The target is the acyl carrier protein of Streptococcus, a small, acidic protein that carries growing chains during fatty acid synthesis. The site is a surface of helices and adjoining loops, rich in glutamate and aspartate, with a few exposed hydrophobic side chains.

Target sequence: MTKEDILAKMQKMIVEQLGEDDIEVTMDTNFKDDLGADSITLTEFVINVEDEFDLEILDEEVEDVRTMGQMVDYLYEKTK

The starting design is a helical minibinder of 92 residues: SLSPEQKIRAKLREIEKKPFRKEIKPVVRIKRPLQKRLNKVKKEKAEAGEGGEGSGELAAIIATLKSMMDVLTEMIRQLLNAQDAVLEALRQ

Backbone model:
Amino acid sequence: MTKEDILAKMQKMIVEQLGEDDIEVTMDTNFKDDLGADSITLTEFVINVEDEFDLEILDEEVEDVRTMGQMVDYLYEKTK
Amino acid sequence: SLSPEQKIRAKLREIEKKPFRKEIKPVVRIKRPLQKRLNKVKKEKAEAGEGGEGSGELAAIIATLKSMMDVLTEMIRQLLNAQDAVLEALRQ
Repeated sequence: MTKEDILAKMQKMIVEQLGEDDIEVTMDTNFKDDLGADSITLTEFVINVEDEFDLEILDEEVEDVRTMGQMVDYLYEKTK
Repeated sequence: SLSPEQKIRAKLREIEKKPFRKEIKPVVRIKRPLQKRLNKVKKEKAEAGEGGEGSGELAAIIATLKSMMDVLTEMIRQLLNAQDAVLEALRQ
């Protein structure tokens, strides 16, 4: 998958999870600041991503992730 | 990590990374399809318009799905709070 394909999938998943179809995400979108994500929301999103990509995501691998682009980059490296 | 204390601390850090993930995942996996259905029913209700045929039934379904979602969210919150409590106790 390209990074653009991954970003589009991330947008579909976060729109679904938040129940808001008006959301447009970019590589710079901040989960907390731009989407209002709290710890429950982020925990759910990571687990949904694990299931969608059939991956195990360790907490230390994503503990510094703040933006959608950082998650896209992580997933791109894991799915090459 | 050469000393016994360092080895114990490293082991505790491994435990801290995932104390209740096994219990949280099933709740999230139940919640996701309910969220998908809630999104769909909200869209159907919006397309039906105020007072449209079946609008009252769609509103009742939405309320039921929201109630179920709130229970699942609270379960996740309680598990995360329990995780934090365990991690705090281990740091004592």

All structures and binding effects here are model predictions, and none is an experimental finding.

At the start, binder helix 2 lies along the target's E44, I47 and N48, with lysines and arginines reaching the surrounding acids. Helix 1 approaches target E60, and helix 3 rests on target I40 and E44. Each trial modifies the current lead, initially the starting design. Substitutions always refer to the binder.

Trial 1 places R32→Q in helix 2, and this seems unfavorable to predicted binding. The arginine forms salt bridges with target E16 and E52 and lies against N48. Glutamine only grazes N48, and the binder shifts its pose. A shorter, neutral side chain presumably cannot link these acids. The current lead keeps R32.

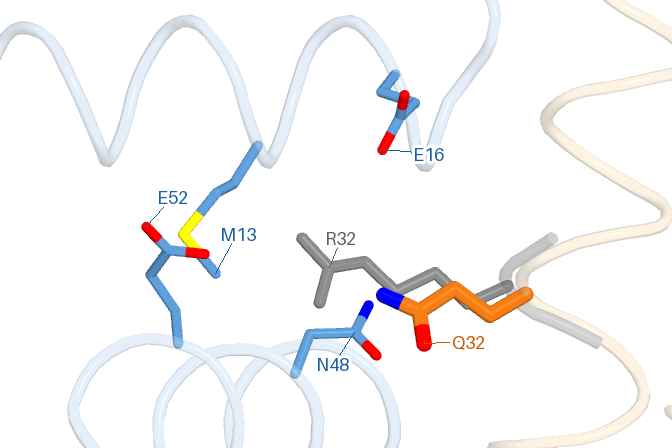
R32→Q beside target M13, E16, N48 and E52, with the old side chain in gray, the new one in orange and target residues in blue. Each close-up shows one of several predicted models, with close polar atoms joined by dashes; the text goes by what most predictions agree on, which may be fewer bonds.

In trial 2, the sequence containing I24→F and Q35→I, both in helix 2, is predicted to bind far more loosely. Originally I24 brushes target T43 and I47, and Q35 rests against target Q17. The variant cannot be placed reliably on the target. Either the bulky ring or the loss of a polar side chain could be responsible, and neither substitution is kept.

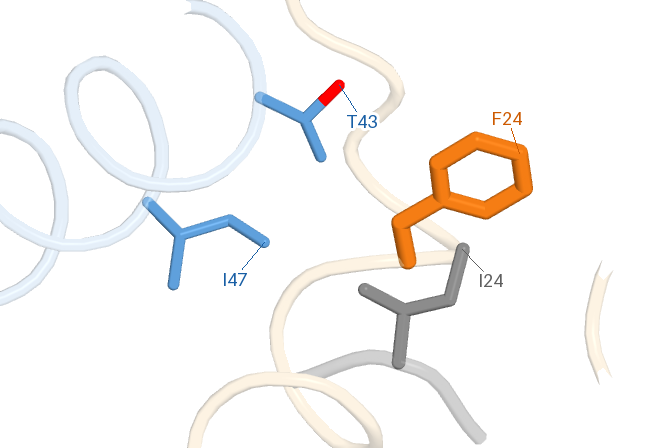
I24→F near target T43 and I47, with the variant overlaid on the earlier pose.

Trial 3 combines K25→V in helix 2 with T73→Y in helix 3, and likely ties with the current lead on predicted binding. Valine retains the lysine's packing against target I47 but gives up its salt bridge to E50. Where threonine hardly reaches target I40, tyrosine packs against it and hydrogen bonds to D38. Gain and loss may cancel, and the lead is unchanged.

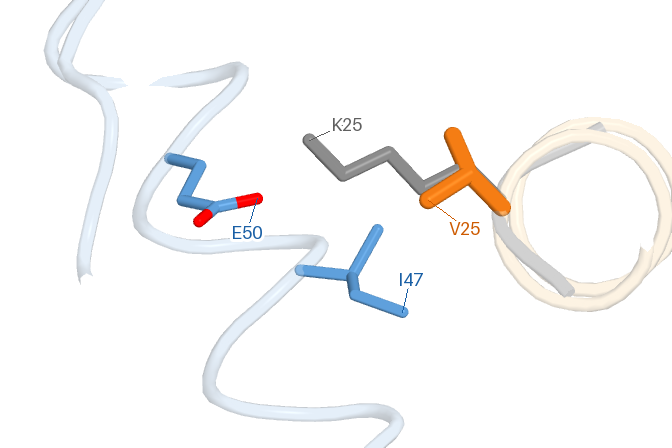
K25→V beside target I47 and E50.

According to the prediction, R21→K in trial 4 makes the binder better at holding the target. Both side chains, at this position in helix 2, form salt bridges with target E50 and D59, but lysine adds a hydrogen bond to the backbone of I57. Its compact charged tip may fit more easily between these groups. This variant becomes the current lead.

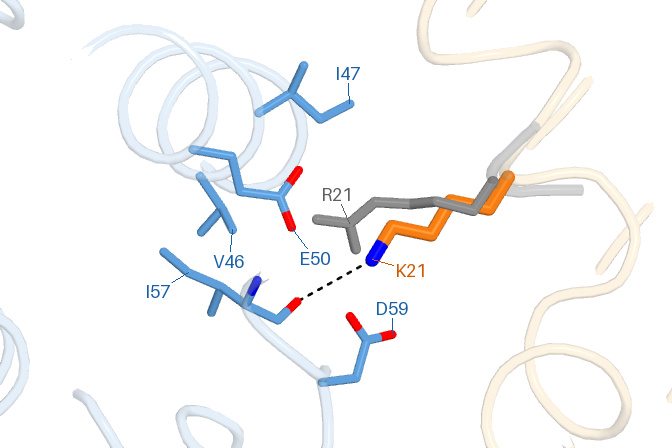
R21→K among target V46, I47, E50, I57 and D59.

With Q35→D and K36→R in helix 2, tested in trial 5, computed affinity falls sharply. Arginine turns the lysine's packing against target E16 into a salt bridge, but aspartate scarcely touches Q17, where glutamine had packed. Binder R32 also leaves target E16 and E52 for D51. An added negative charge on this acidic surface is a plausible cause, though the effects are not separated. Both substitutions are dropped.

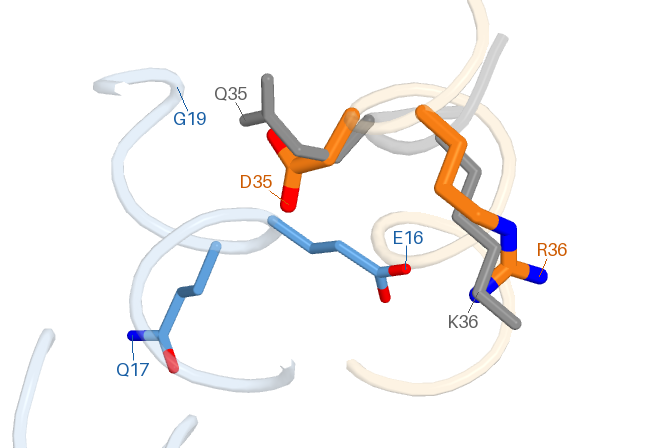
Q35→D and K36→R beside target E16, Q17 and G19.

Trial 6 introduces E14→A in helix 1 and L80→A in helix 3, and predicted affinity is compromised. Although E14 sits near the like charge of target D59, it packs against that residue and hydrogen bonds to its backbone. Alanine does neither, and binder K18 loses its hold on D59 too. A80 still meets target I40, with less hydrophobic surface than leucine offers. Either truncation could matter, and neither is retained.

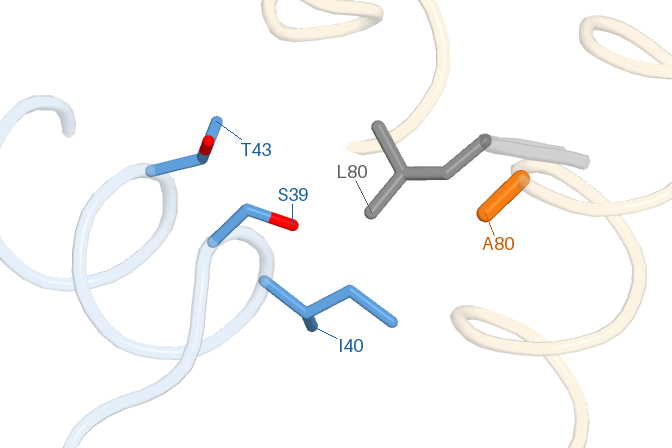
L80→A near target S39, I40 and T43.

In trial 7, it seems that K11→R in helix 1 together with R77→I in helix 3 is unfavorable to modelled binding. The salt bridge from K11 to target E56 disappears, although arginine has the same charge. Isoleucine makes only glancing contact with target I40, probably lacking the reach that lets R77 pack there. The binder's K18 again releases target D59. The pair is set aside.

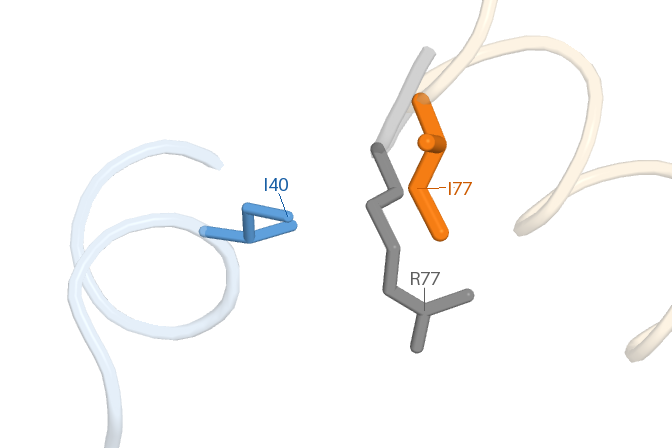
R77→I beside target I40.

The sequence in trial 8, containing R13→N in helix 1 and R32→S in helix 2, is expected to bind much more loosely. In the current lead, R13 pairs with target E60, and R32 with E16 and E52. With short, neutral residues at both positions, no dependable pose emerges. The result is consistent with trial 1, but the share due to position 13 is unknown. Both arginines stay.

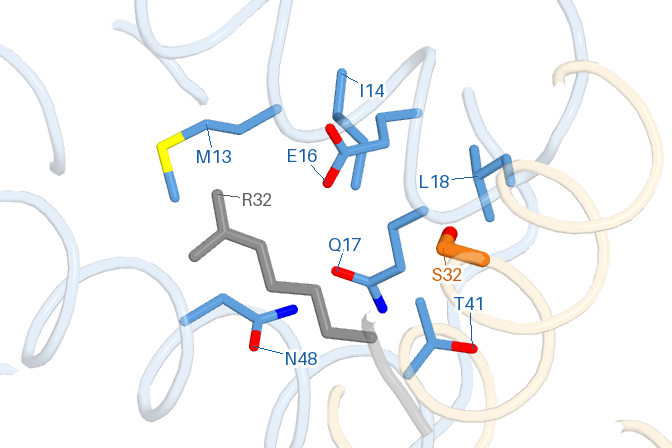
R32→S near target M13, I14, E16, Q17, L18, T41 and N48, with the variant overlaid on the earlier pose.

Against the current lead, V28→H in trial 9 likely loses on predicted binding. Valine, in helix 2, packs against target E44 and I47. Histidine preserves that packing and adds hydrogen bonds to E44 and N48, so the contacts alone do not explain the loss. Burying a larger polar ring may cost more in displaced water than the new bonds repay. V28 remains.

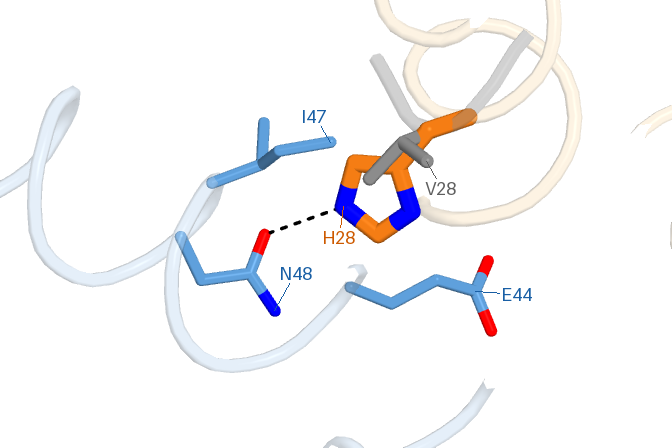
V28→H beside target E44, I47 and N48.

Trial 10 pairs R32→T with Q35→L in helix 2, which according to the prediction makes the binder far worse at holding the target. The variant has no trustworthy pose. Threonine cannot supply the arginine's salt bridges to target E16 and E52, and leucine puts a hydrocarbon where glutamine meets the polar target Q17. Neither is carried forward.

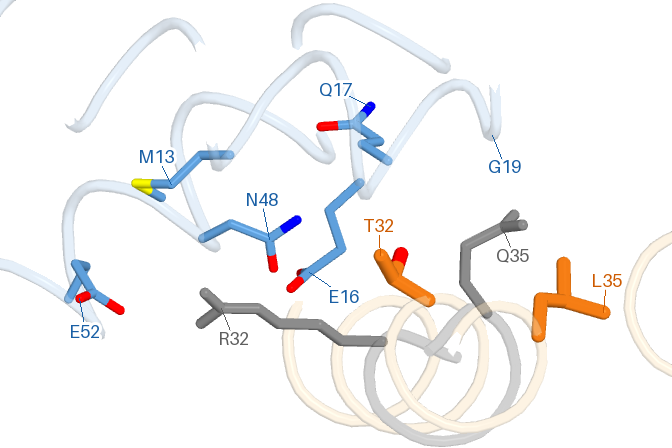
R32→T and Q35→L near target M13, E16, Q17, G19, N48 and E52, with the variant overlaid on the earlier pose.

With A10→L in helix 1 and Q35→H in helix 2, in trial 11, predicted affinity drops steeply. Alanine lightly touches target L58 and E60, whereas leucine finds no lasting contact. Histidine still packs against target Q17, but binder R32 swings from E16 and E52 to D51, as in trial 5. Position 35 may help to orient this neighbor one helical turn away, though A10→L could also contribute. The current lead stands.

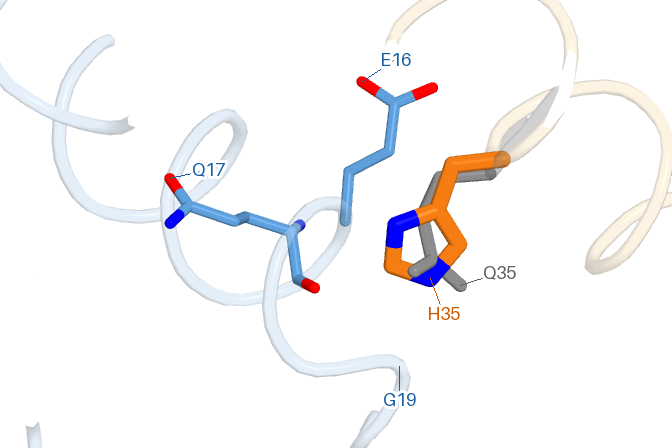
Q35→H beside target E16, Q17 and G19.

Trial 12 brings D84→Q and L87→Y into helix 3, and predicted affinity is improved. Neither position makes steady contact with the target, before or after, so any effect appears indirect. Binder A10 now packs against target E60, while K7 approaches the like-charged target K78 and K21 loses its backbone hydrogen bond. Removing a negative charge may favor attraction to the acidic target, but neither substitution is tested alone. The current lead takes both.

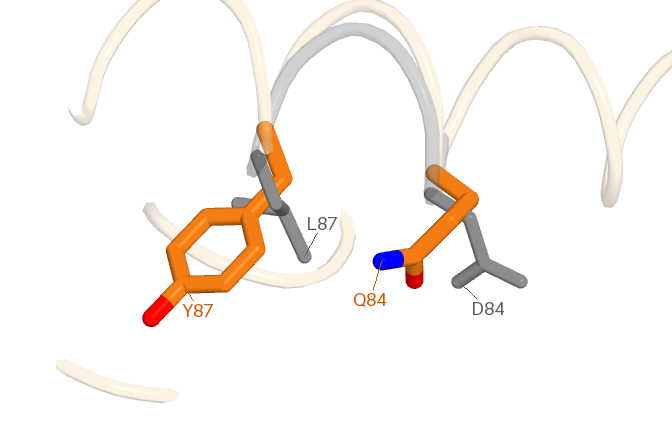
D84→Q and L87→Y, with no target residue near enough to be drawn.

In trial 13, I76→V in helix 3 seems strongly unfavorable to computed binding. Isoleucine packs against target E44, while valine, one carbon smaller, merely skims E44 and I40. The missing carbon may leave a gap in a close fit. In helix 1, A10 also loses target E60 and K11 loses E56, although K21 regains bonds to E50 and I57. I76 is retained.

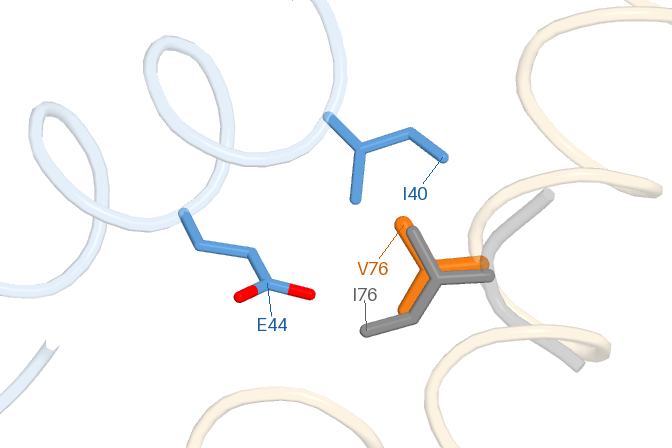
I76→V beside target I40 and E44.

The sequence containing A46→K, in trial 14, is predicted to bind more loosely. Neither residue at this helix 2 position has a stable target contact, and the same helix 1 contacts slip away as in trial 13. The cause is unclear, but extra positive charge evidently does not help at every position. The lysine is not kept.

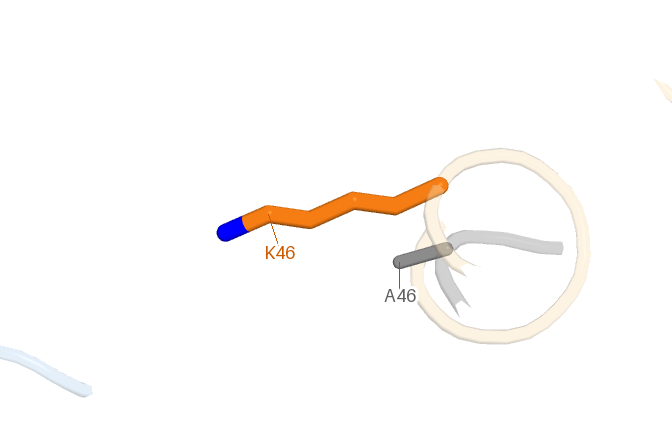
A46→K, with no target residue within drawing range.

Against the current lead, Q35→D with A46→K in trial 15 likely loses heavily on predicted binding. K46 again stays clear of the target. Aspartate gives up the glutamine's packing against target Q17 and lies near the negative charge of E44. Because A46→K alone costs less, the further loss points to Q35→D, plausibly through repulsion and lost packing. The lead is unchanged.

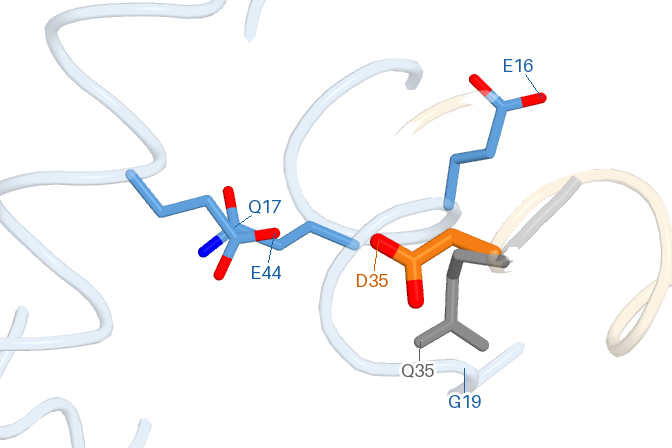
Q35→D near target E16, Q17, G19 and E44.

According to the prediction, T73→M in trial 16 makes the binder much worse at holding the target. In the current lead this helix 3 threonine packs against target I40. Methionine only brushes I40 and E44, and the helix 1 contacts with E56 and E60 loosen again. Size alone is an unlikely explanation, since tyrosine is accommodated alongside K25→V in trial 3. Threonine and tyrosine both offer a hydroxyl and less flexibility, which may suit this spot. T73 stays.

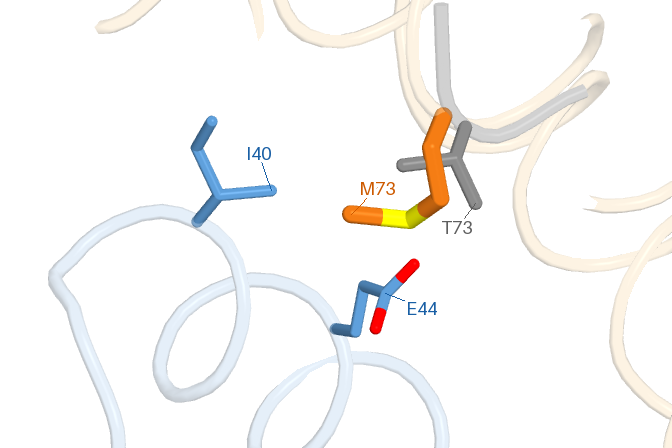
T73→M beside target I40 and E44.

With R13→Y in trial 17, modelled affinity falls. The helix 1 arginine forms a salt bridge with target E60, whereas the uncharged tyrosine just grazes D59. Nearby A10 and K11 lose their contacts too, though that recurs with distant substitutions and need not be a local effect. The lost charge pair is the simplest explanation, and R13 is kept.

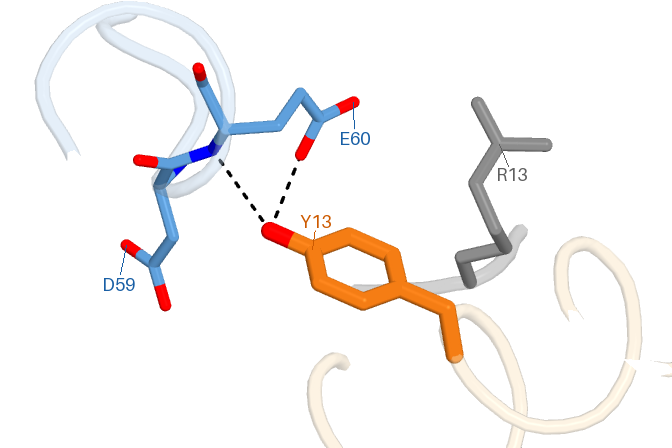
R13→Y near target D59 and E60.

The best design overall comes from trial 12 and carries R21→K, D84→Q and L87→Y. It is predicted to bind far better than the starting design, with a confidently modelled interface.

Final sequence: SLSPEQKIRAKLREIEKKPFKKEIKPVVRIKRPLQKRLNKVKKEKAEAGEGGEGSGELAAIIATLKSMMDVLTEMIRQLLNAQQAVYEALRQ

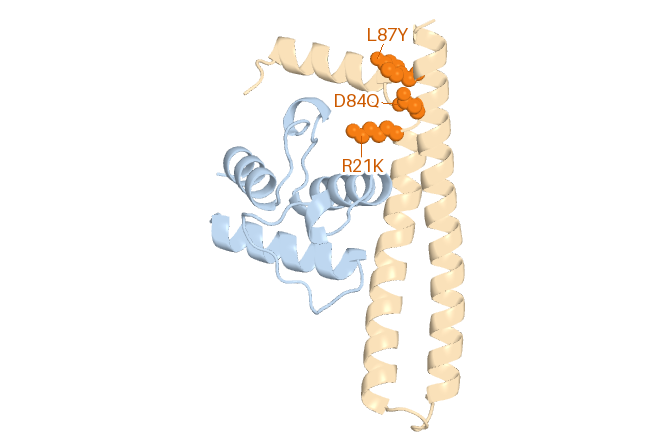
The whole final complex, with the target in pale blue, the binder in pale orange and side chains that differ from the start as orange spheres.

For this target, the predictions favor long, positively charged side chains placed where they reach particular acids. Substitutions tested alone support binder R32, facing target E16 and E52, and R13, facing E60. The final model also pairs K11 with target E56, K18 with D59, K25 with E50, R29 with D51 and K31 with E44. Lysine is preferred to arginine at position 21, although its contacts do not hold steady in the final model.

Among these charges, the predictions favor close packing: a small hydrophobic V28 against target E44 and I47, the full length of I76 against E44, and T73, R77 and L80 around I40. Position 35 appears to want neutral, polar glutamine against target Q17, since every variant replacing it fares much worse, though always with a second substitution. Away from the interface, Q84 and Y87 are favored as a pair.

The changes to avoid, on these predictions, are neutral replacements for R13 or R32, an acid at 35, histidine at 28, methionine at 73 and a shorter side chain at 76. Neither an extra hydrogen bond nor an extra positive charge is enough by itself to improve predicted binding.